Client: What surface of the target does the binder cover?

Consultant: A mostly helical patch of a DUF3144 domain-containing protein from the Telluria group, where acidic side chains flank aromatic ones. All structures and binding outcomes here are computed, not measured.

Client: The target sequence is: MSTPPTTDEQFWQLIDTFINTANEKAQTMDRNVIGPALLFAATRFNAYMLAMATGNVEDFGKQKEAAMKYYLEQHEKMLRDNFTDFESNFEKYRAS

The starting nanobody, numbered sequentially along its chain, is: QVQLVESGGGPVEAGGSLRLSCAASGRTSDIDALAWFRQAPGKEREFLSVLRFFSGTTSIADSVKGRFTMSRDPAKITVYLQMNGLKPEDTAVYYCAASLTFFRRDPPNESKYDDWGQGTQVTVSS

Co-folded model of the target and the binder:
């Protein structure tokens, strides 16, 4: 029996884990540092994943621009979704 | 906007199998997730499964877990629904739906899906 692939539910649990970590750090350090740190960590991991997928620097360089375009597009979509959600639930989320 | 075309439906005997396809066209780079729903006559539309392209993760409704499997073509924006052990109660129009906005939760909620196919009929006889 193989390990089942990651489920959508597990994916969201992982996201919540990262958000909870960010919230915990915000209690002990300047909140304005948390967002930039998360962004840098995510982009560094994106680069790591491309490096693992390509196996040499020449192939990495060939795929770099397409990968960057893809990640930027996904980031924009996620920003729009989250800003829309906060706009629709502003008072609820601000009170939390 | 994306256009979605389902195929692979048709008549099948109980216990049989079918594989449905959903082919996407148009602005397919905007698709965050593709899902399968079905609607039997006189019933509400029922969520079956979803695949999120960014994470590669899937979810499948408990009512069909073990019989239905969702998958994708790695080379294109096409998803499949493999349906095994079909029963007369699986008779329905099967729809593909696309979400163009990253949504956090509640995949069965139809309002999460922006574009829908016209559906393909699956009819399971005794």
């Amino acid at each position: 029996m193989s390990t089942p692939p990651t489920t959508d539910e597990q994916f969201w649990q992982l996201i919540d884990t990262f958000i909870n970590t960010a919230n915990e750090k915000a209690q002990t350090m300047d909140r304005n540092v948390i967002g930039p740190a998360l962004l840098f960590a995510a982009t560094r991991f994106n680069a790591y994943m491309l490096a693992m997928a390509t196996g040499n620097v020449e192939d990495f360089g060939k795929q770099k621009e397409a990968a960057m375009k893809y990640y930027l597009e996904q980031h924009e979509k996620m920003l729009r979704d989250n800003f829309t959600d906060f706009e629709s639930n502003f008072e609820k989320y601000r009170a939390s | 906007q994306v256009q979605l075309v389902e195929s692979g439906g048709g008549p099948v005997e109980a216990g049989g199998s079918l594989r449905l396809s959903c082919a996407a066209s148009g602005r397919t780079s905007d698709i965050d997730a593709l899902a399968w729903f079905r609607q039997a006559p006189g019933k509400e539309r029922e969520f079956l499964s979803v695949l999120r392209f960014f994470s590669g993760t899937t979810s499948i409704a408990d009512s069909v877990k073990g019989r239905f499997t969702m998958s994708r073509d790695p080379a294109k924006i096409t998803v499949y629904l493999q349906m095994n052990g079909l029963k007369p109660e699986d008779t329905a129009v099967y729809y593909c739906a696309a979400s163009l906005t990253f949504f956090r939760r509640d995949p069965p909620n139809e309002s999460k899906y922006d574009d829908w196919g016209q559906g393909t009929q699956v009819t399971v006889s005794s």

Each step changes the incumbent, the best binder so far. Are valine in place of Thr57 and histidine in place of Phe102 favourable for binding?

Consultant: No, the prediction is unfavourable. In CDR2, Thr57 hydrogen-bonds to target Asp8; in CDR3, Phe102 rests against target Trp12, Met78 and Asp81. The variant has no reliable placement, and neither change can be singled out.

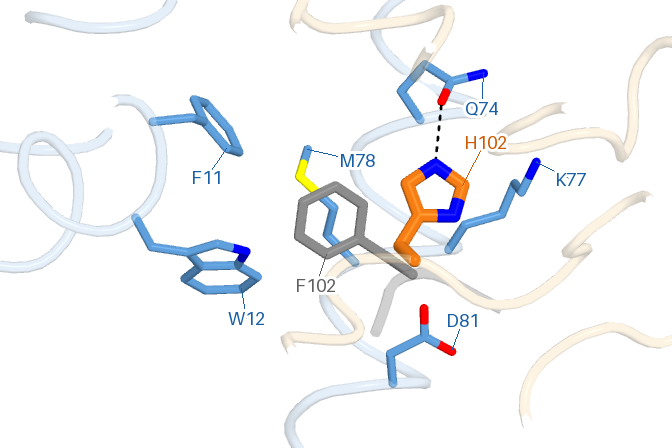
Histidine in place of Phe102 near target Trp12, Met78 and Asp81, with the old side chain gray, the new orange and target residues blue. Dashes in these pictures mark polar contacts in a single prediction; the text goes by what most predictions agree on, which may be fewer bonds.

Client: Does isoleucine in place of Thr57 bring stronger binding?

Consultant: No, predicted binding weakens, with no dependable pose. Threonine fits against target Thr6, Thr7 and Phe11 while bonding to Asp8. Isoleucine, like valine, lacks the hydroxyl, which probably matters here.

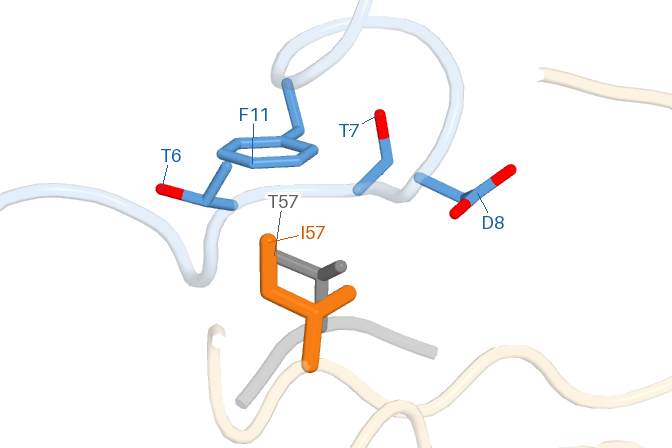
Isoleucine in place of Thr57, beside target Thr6, Thr7, Asp8 and Phe11.

Client: Do tyrosine in place of Ser29 and lysine in place of Thr58 reduce binding?

Consultant: Yes, they are predicted to. Ser29 in CDR1 only grazes target Lys77, and Thr58 bonds backbone to backbone with target Asp8. The variant's position is uncertain, so contacts offer no explanation.

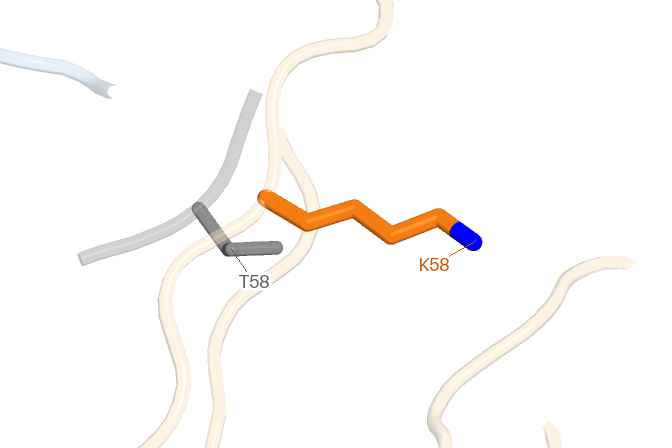
Lysine in place of Thr58, with no target residue close enough to draw.

Client: What do leucine in place of Phe102 and tyrosine in place of Arg104 do to the strength of the complex?

Consultant: They weaken it in the model. The ring against target Trp12 and Met78 goes, as does an arginine that just brushes Trp12. No clear pose shows which matters.

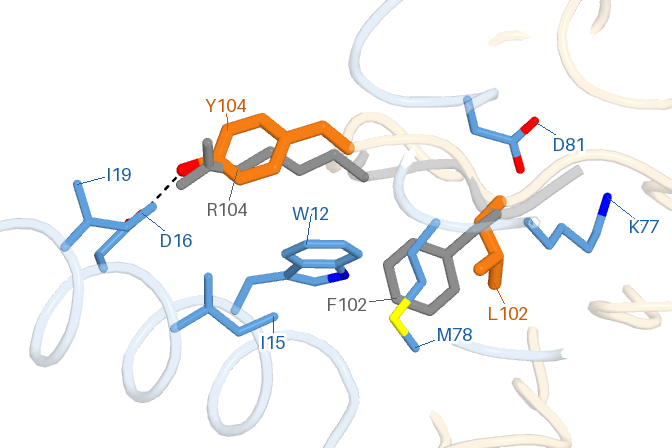
Leucine in place of Phe102 and tyrosine in place of Arg104, near target Trp12, Met78 and Asp81.

Client: Is binding gained or reduced with serine in place of Phe102 and asparagine in place of Arg104?

Consultant: Gained, by a large predicted margin, making this the incumbent. Ser102 trades packing for hydrogen bonds to target Asp81 through both backbone and side chain, while Asn104 stays marginal to Trp12. Binder Arg52 also gains contact with target Phe11, and binder Phe103 with target Asp85. A hydroxyl suits a carboxylate, though the two changes share the credit.

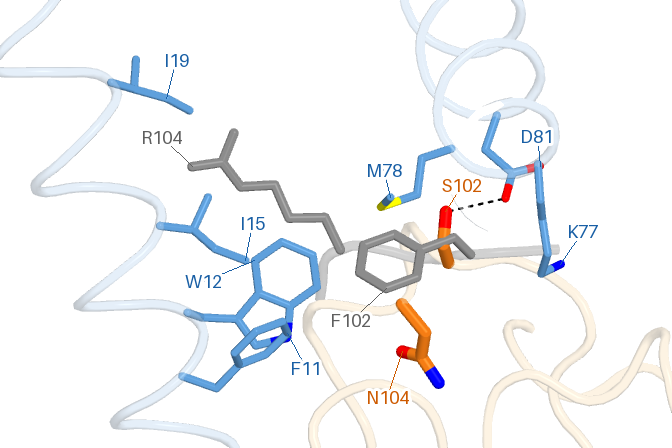
Serine in place of Phe102 and asparagine in place of Arg104, near target Trp12, Met78 and Asp81.

Client: Are methionine in place of Phe54 and tyrosine in place of Arg105 favourable?

Consultant: No, they are predicted to be strongly unfavourable, with no settled pose. Phe54 nestles among target Tyr70, Tyr71, Gln74 and Met78, while Arg105 lies on target Trp12 and forms a salt bridge with Asp16. Losing either the ring or the charge could be responsible.

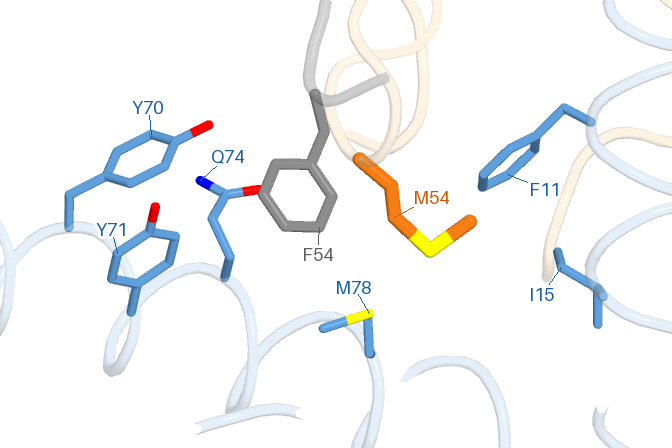
Methionine in place of Phe54, among target Tyr70, Tyr71, Gln74 and Met78.

Client: Do tyrosine in place of Ser59 and valine in place of Arg105 bring stronger binding?

Consultant: No, modelled binding weakens sharply, and the placement is unreliable. Ser59 in CDR2 hydrogen-bonds to the backbone of target Asp8, where tyrosine may be too bulky, and valine cannot form a salt bridge with Asp16.

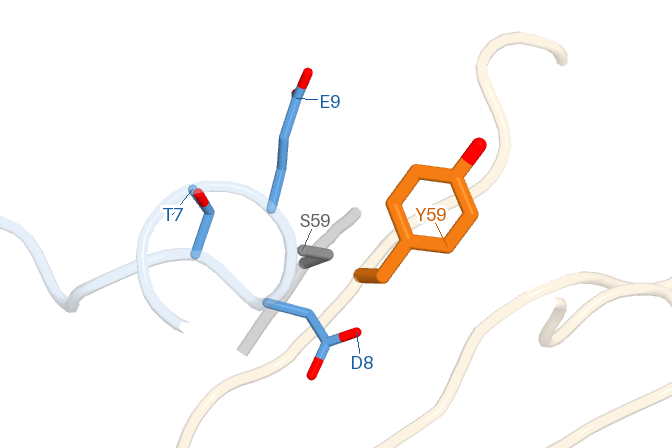
Tyrosine in place of Ser59, near target Thr7, Asp8 and Glu9.

Client: Do histidine in place of Ser102 and lysine in place of Pro107 reduce binding?

Consultant: Yes, greatly, by prediction. His102 keeps only the backbone bond to target Asp81, and Lys107 makes no steady contact where proline skimmed target Asp8. Binder Phe103 shifts from target Asp85 to Phe11 and Met78. Binder Ser59 and Leu100 lose their bonds to target Asp8 and Lys77, suggesting a wider rearrangement.

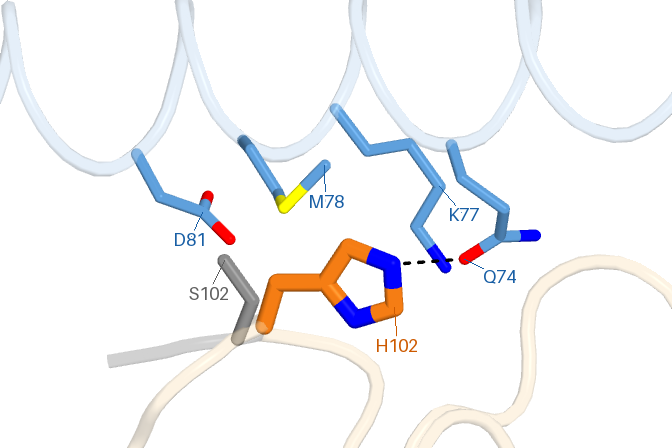
Histidine in place of Ser102, near target Lys77, Met78 and Asp81.

Client: What do asparagine in place of Ser59 and leucine in place of Ser102 do to the complex?

Consultant: They are predicted to weaken it severely, leaving no trustworthy pose. Both serines hydrogen-bond to the target, at Asp8 and Asp81 respectively, and leucine's side chain cannot do that.

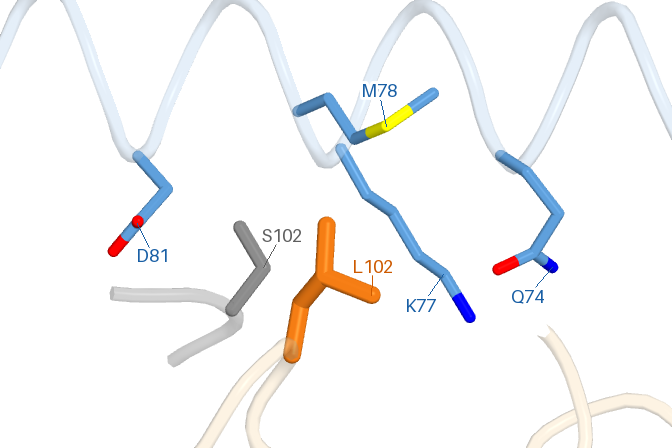
Leucine in place of Ser102, near target Lys77, Met78 and Asp81.

Client: Is binding gained or reduced with leucine in place of Phe103?

Consultant: Gained, the model says, and this becomes the incumbent. Leucine keeps the ring's contacts with target Asn82 and Asp85 and adds Asp81. The smaller, branched side chain may sit more snugly along that helix.

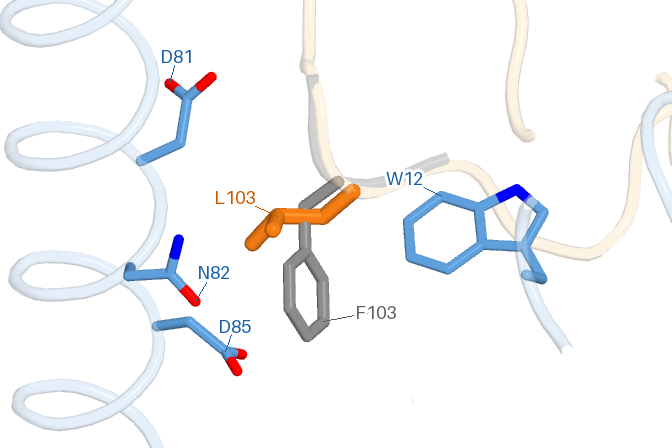
Leucine in place of Phe103, beside target Asp81, Asn82 and Asp85.

Client: Are asparagine in place of Ser59 and glycine in place of Leu103 favourable?

Consultant: No, they are computed to be unfavourable. Asn59 touches target Asp8 without serine's hydrogen bond. Gly103 gives up target Asp81, Asn82 and Asp85 and merely grazes Trp12. Either loss could contribute.

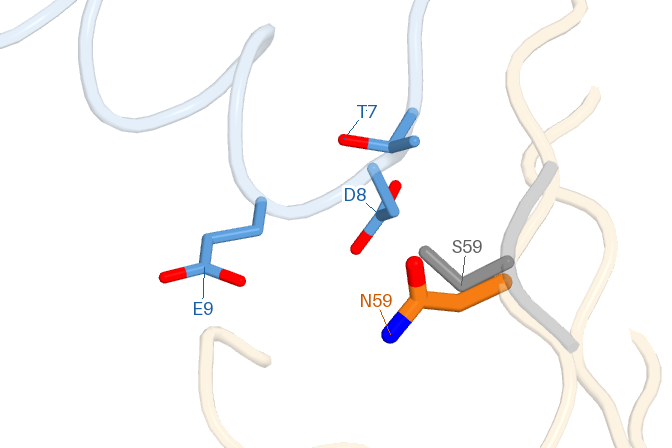
Asparagine in place of Ser59, near target Thr7, Asp8 and Glu9.

Client: Does phenylalanine in place of Ser102 bring stronger binding?

Consultant: No, predicted binding weakens. The ring meets target Phe11, Trp12 and Met78, but only the backbone bond to Asp81 survives. Binder Asp30 loses its bond to target Lys77, and Leu103 its contact with target Asn82. This lone reversal supports serine's own contribution: extra packing apparently cannot replace its fit and hydroxyl.

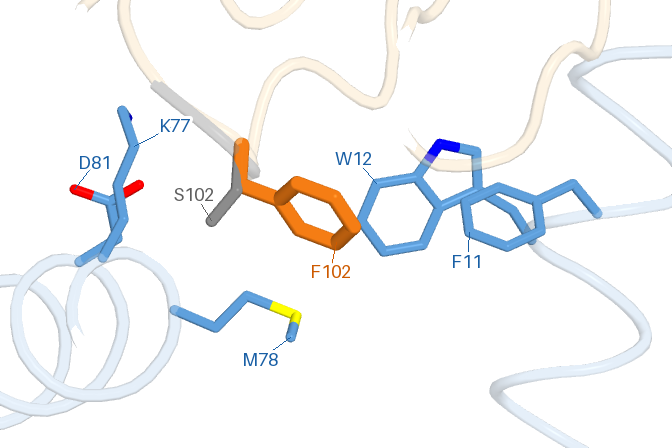
Phenylalanine in place of Ser102, near target Phe11, Trp12, Met78 and Asp81.

Client: Does glycine in place of Arg105 reduce binding?

Consultant: Yes, heavily in the prediction, and no convincing pose remains. Glycine offers neither packing on target Trp12 nor a charge for Asp16. As the sole change, it suggests that arginine is an anchor, consistent with the tyrosine and valine variants.

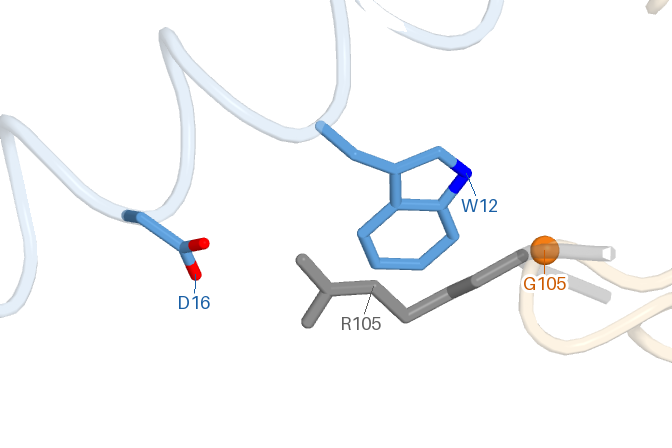
Glycine in place of Arg105, near target Trp12 and Asp16.

Client: What does serine in place of Thr101 do to the strength of the complex?

Consultant: Nothing notable is predicted, so the incumbent stays. Both residues only brush target Lys77 and Asp81, and threonine's methyl group seems dispensable.

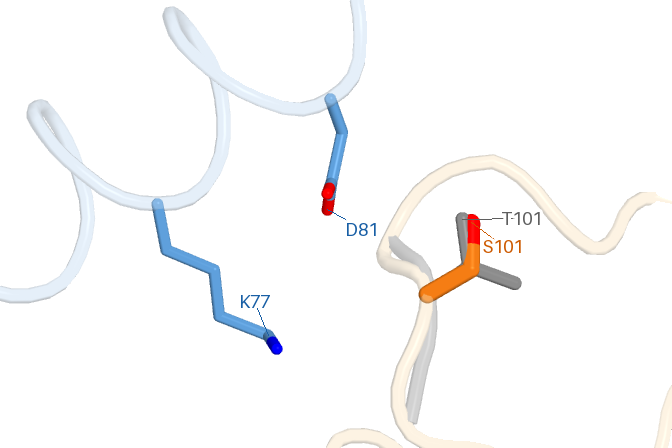
Serine in place of Thr101, near target Lys77 and Asp81.

Client: Is binding gained or reduced with valine in place of Thr58?

Consultant: Neither; predicted binding is about the same, and threonine stays. The backbone bond to target Asp8 gives way to light contact with Thr6, Thr7 and Asp8, so that bond may count for little.

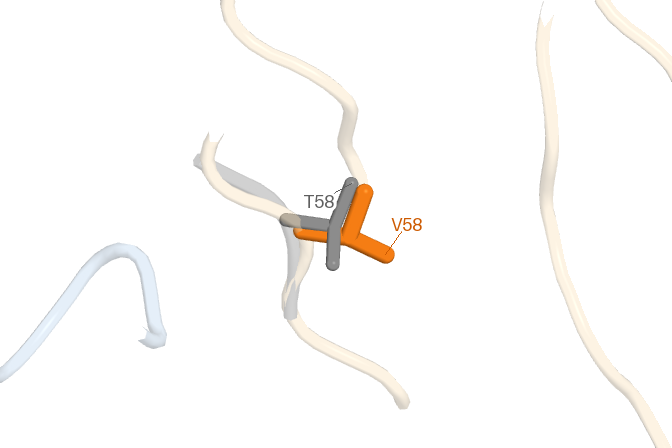
Valine in place of Thr58, with no target residue close enough to draw.

Client: Is arginine in place of Ser102 favourable?

Consultant: No, the prediction is highly unfavourable. Arginine keeps the backbone bond to target Asp81, but its side chain bonds to Gln74 and lies on Lys77 and Met78. Binder Phe54 loses target Tyr70 and Tyr71, and binder Asp30 loses Lys77. Its bulk probably displaces neighbouring contacts.

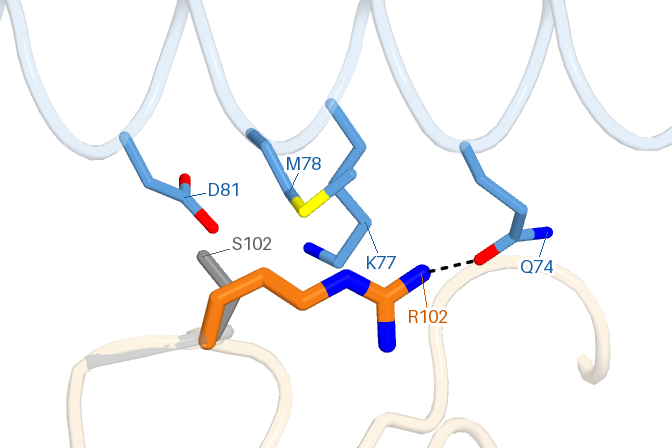
Arginine in place of Ser102, near target Gln74, Lys77, Met78 and Asp81.

Client: Does methionine in place of Leu100 bring stronger binding?

Consultant: No, modelled binding roughly matches the incumbent's, so leucine stays. Both bond to target Lys77 through the backbone, which likely explains the tolerance.

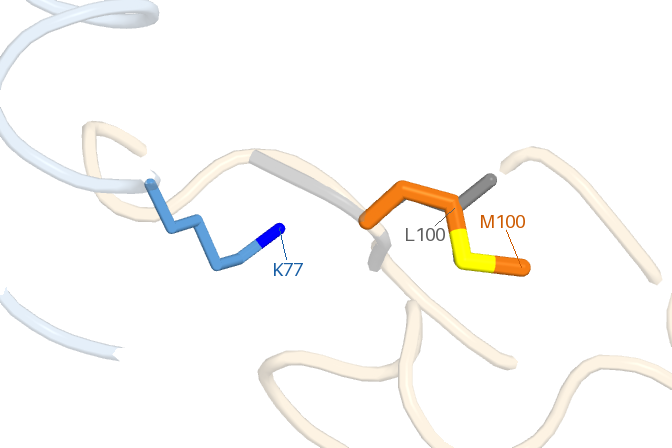
Methionine in place of Leu100, beside target Lys77.

Client: Which design is best overall?

Consultant: The one carrying Ser102, Leu103 and Asn104. It is predicted to bind far better than the start, with moderate confidence in its interface.

Its sequence is: QVQLVESGGGPVEAGGSLRLSCAASGRTSDIDALAWFRQAPGKEREFLSVLRFFSGTTSIADSVKGRFTMSRDPAKITVYLQMNGLKPEDTAVYYCAASLTSLNRDPPNESKYDDWGQGTQVTVSS

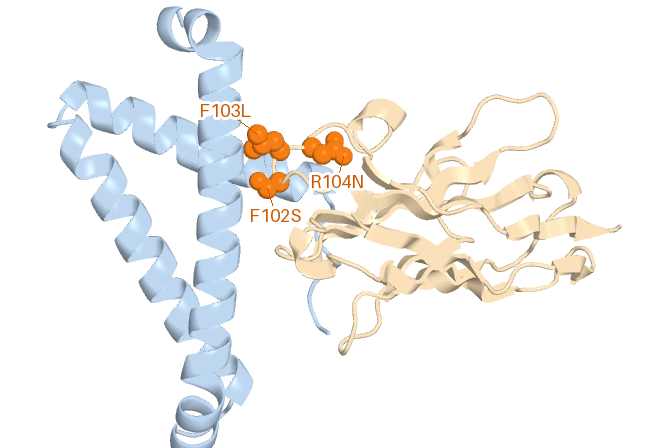
The final complex, with the target pale blue, the binder pale orange and side chains differing from the start as orange spheres.

Client: What does this target want from a binder?

Consultant: In CDR3, the predictions favour a small hydroxyl side chain at 102 for target Asp81, leucine at 103 along Asp81, Asn82 and Asp85, and arginine at 105 for Trp12 and Asp16. In CDR2, they favour threonine at 57 and, less certainly, serine at 59, both bonding to target Asp8. Binder Arg52 forms a salt bridge with that aspartate and Phe54 packs against target Tyr70 and Tyr71, though neither is changed alone.

Binder positions 58, 100 and 101 tolerate conservative changes without gain. The predictions argue against bulk at 102, even when it adds contacts, against losing the hydroxyl at 57, and against removing the arginine at 105.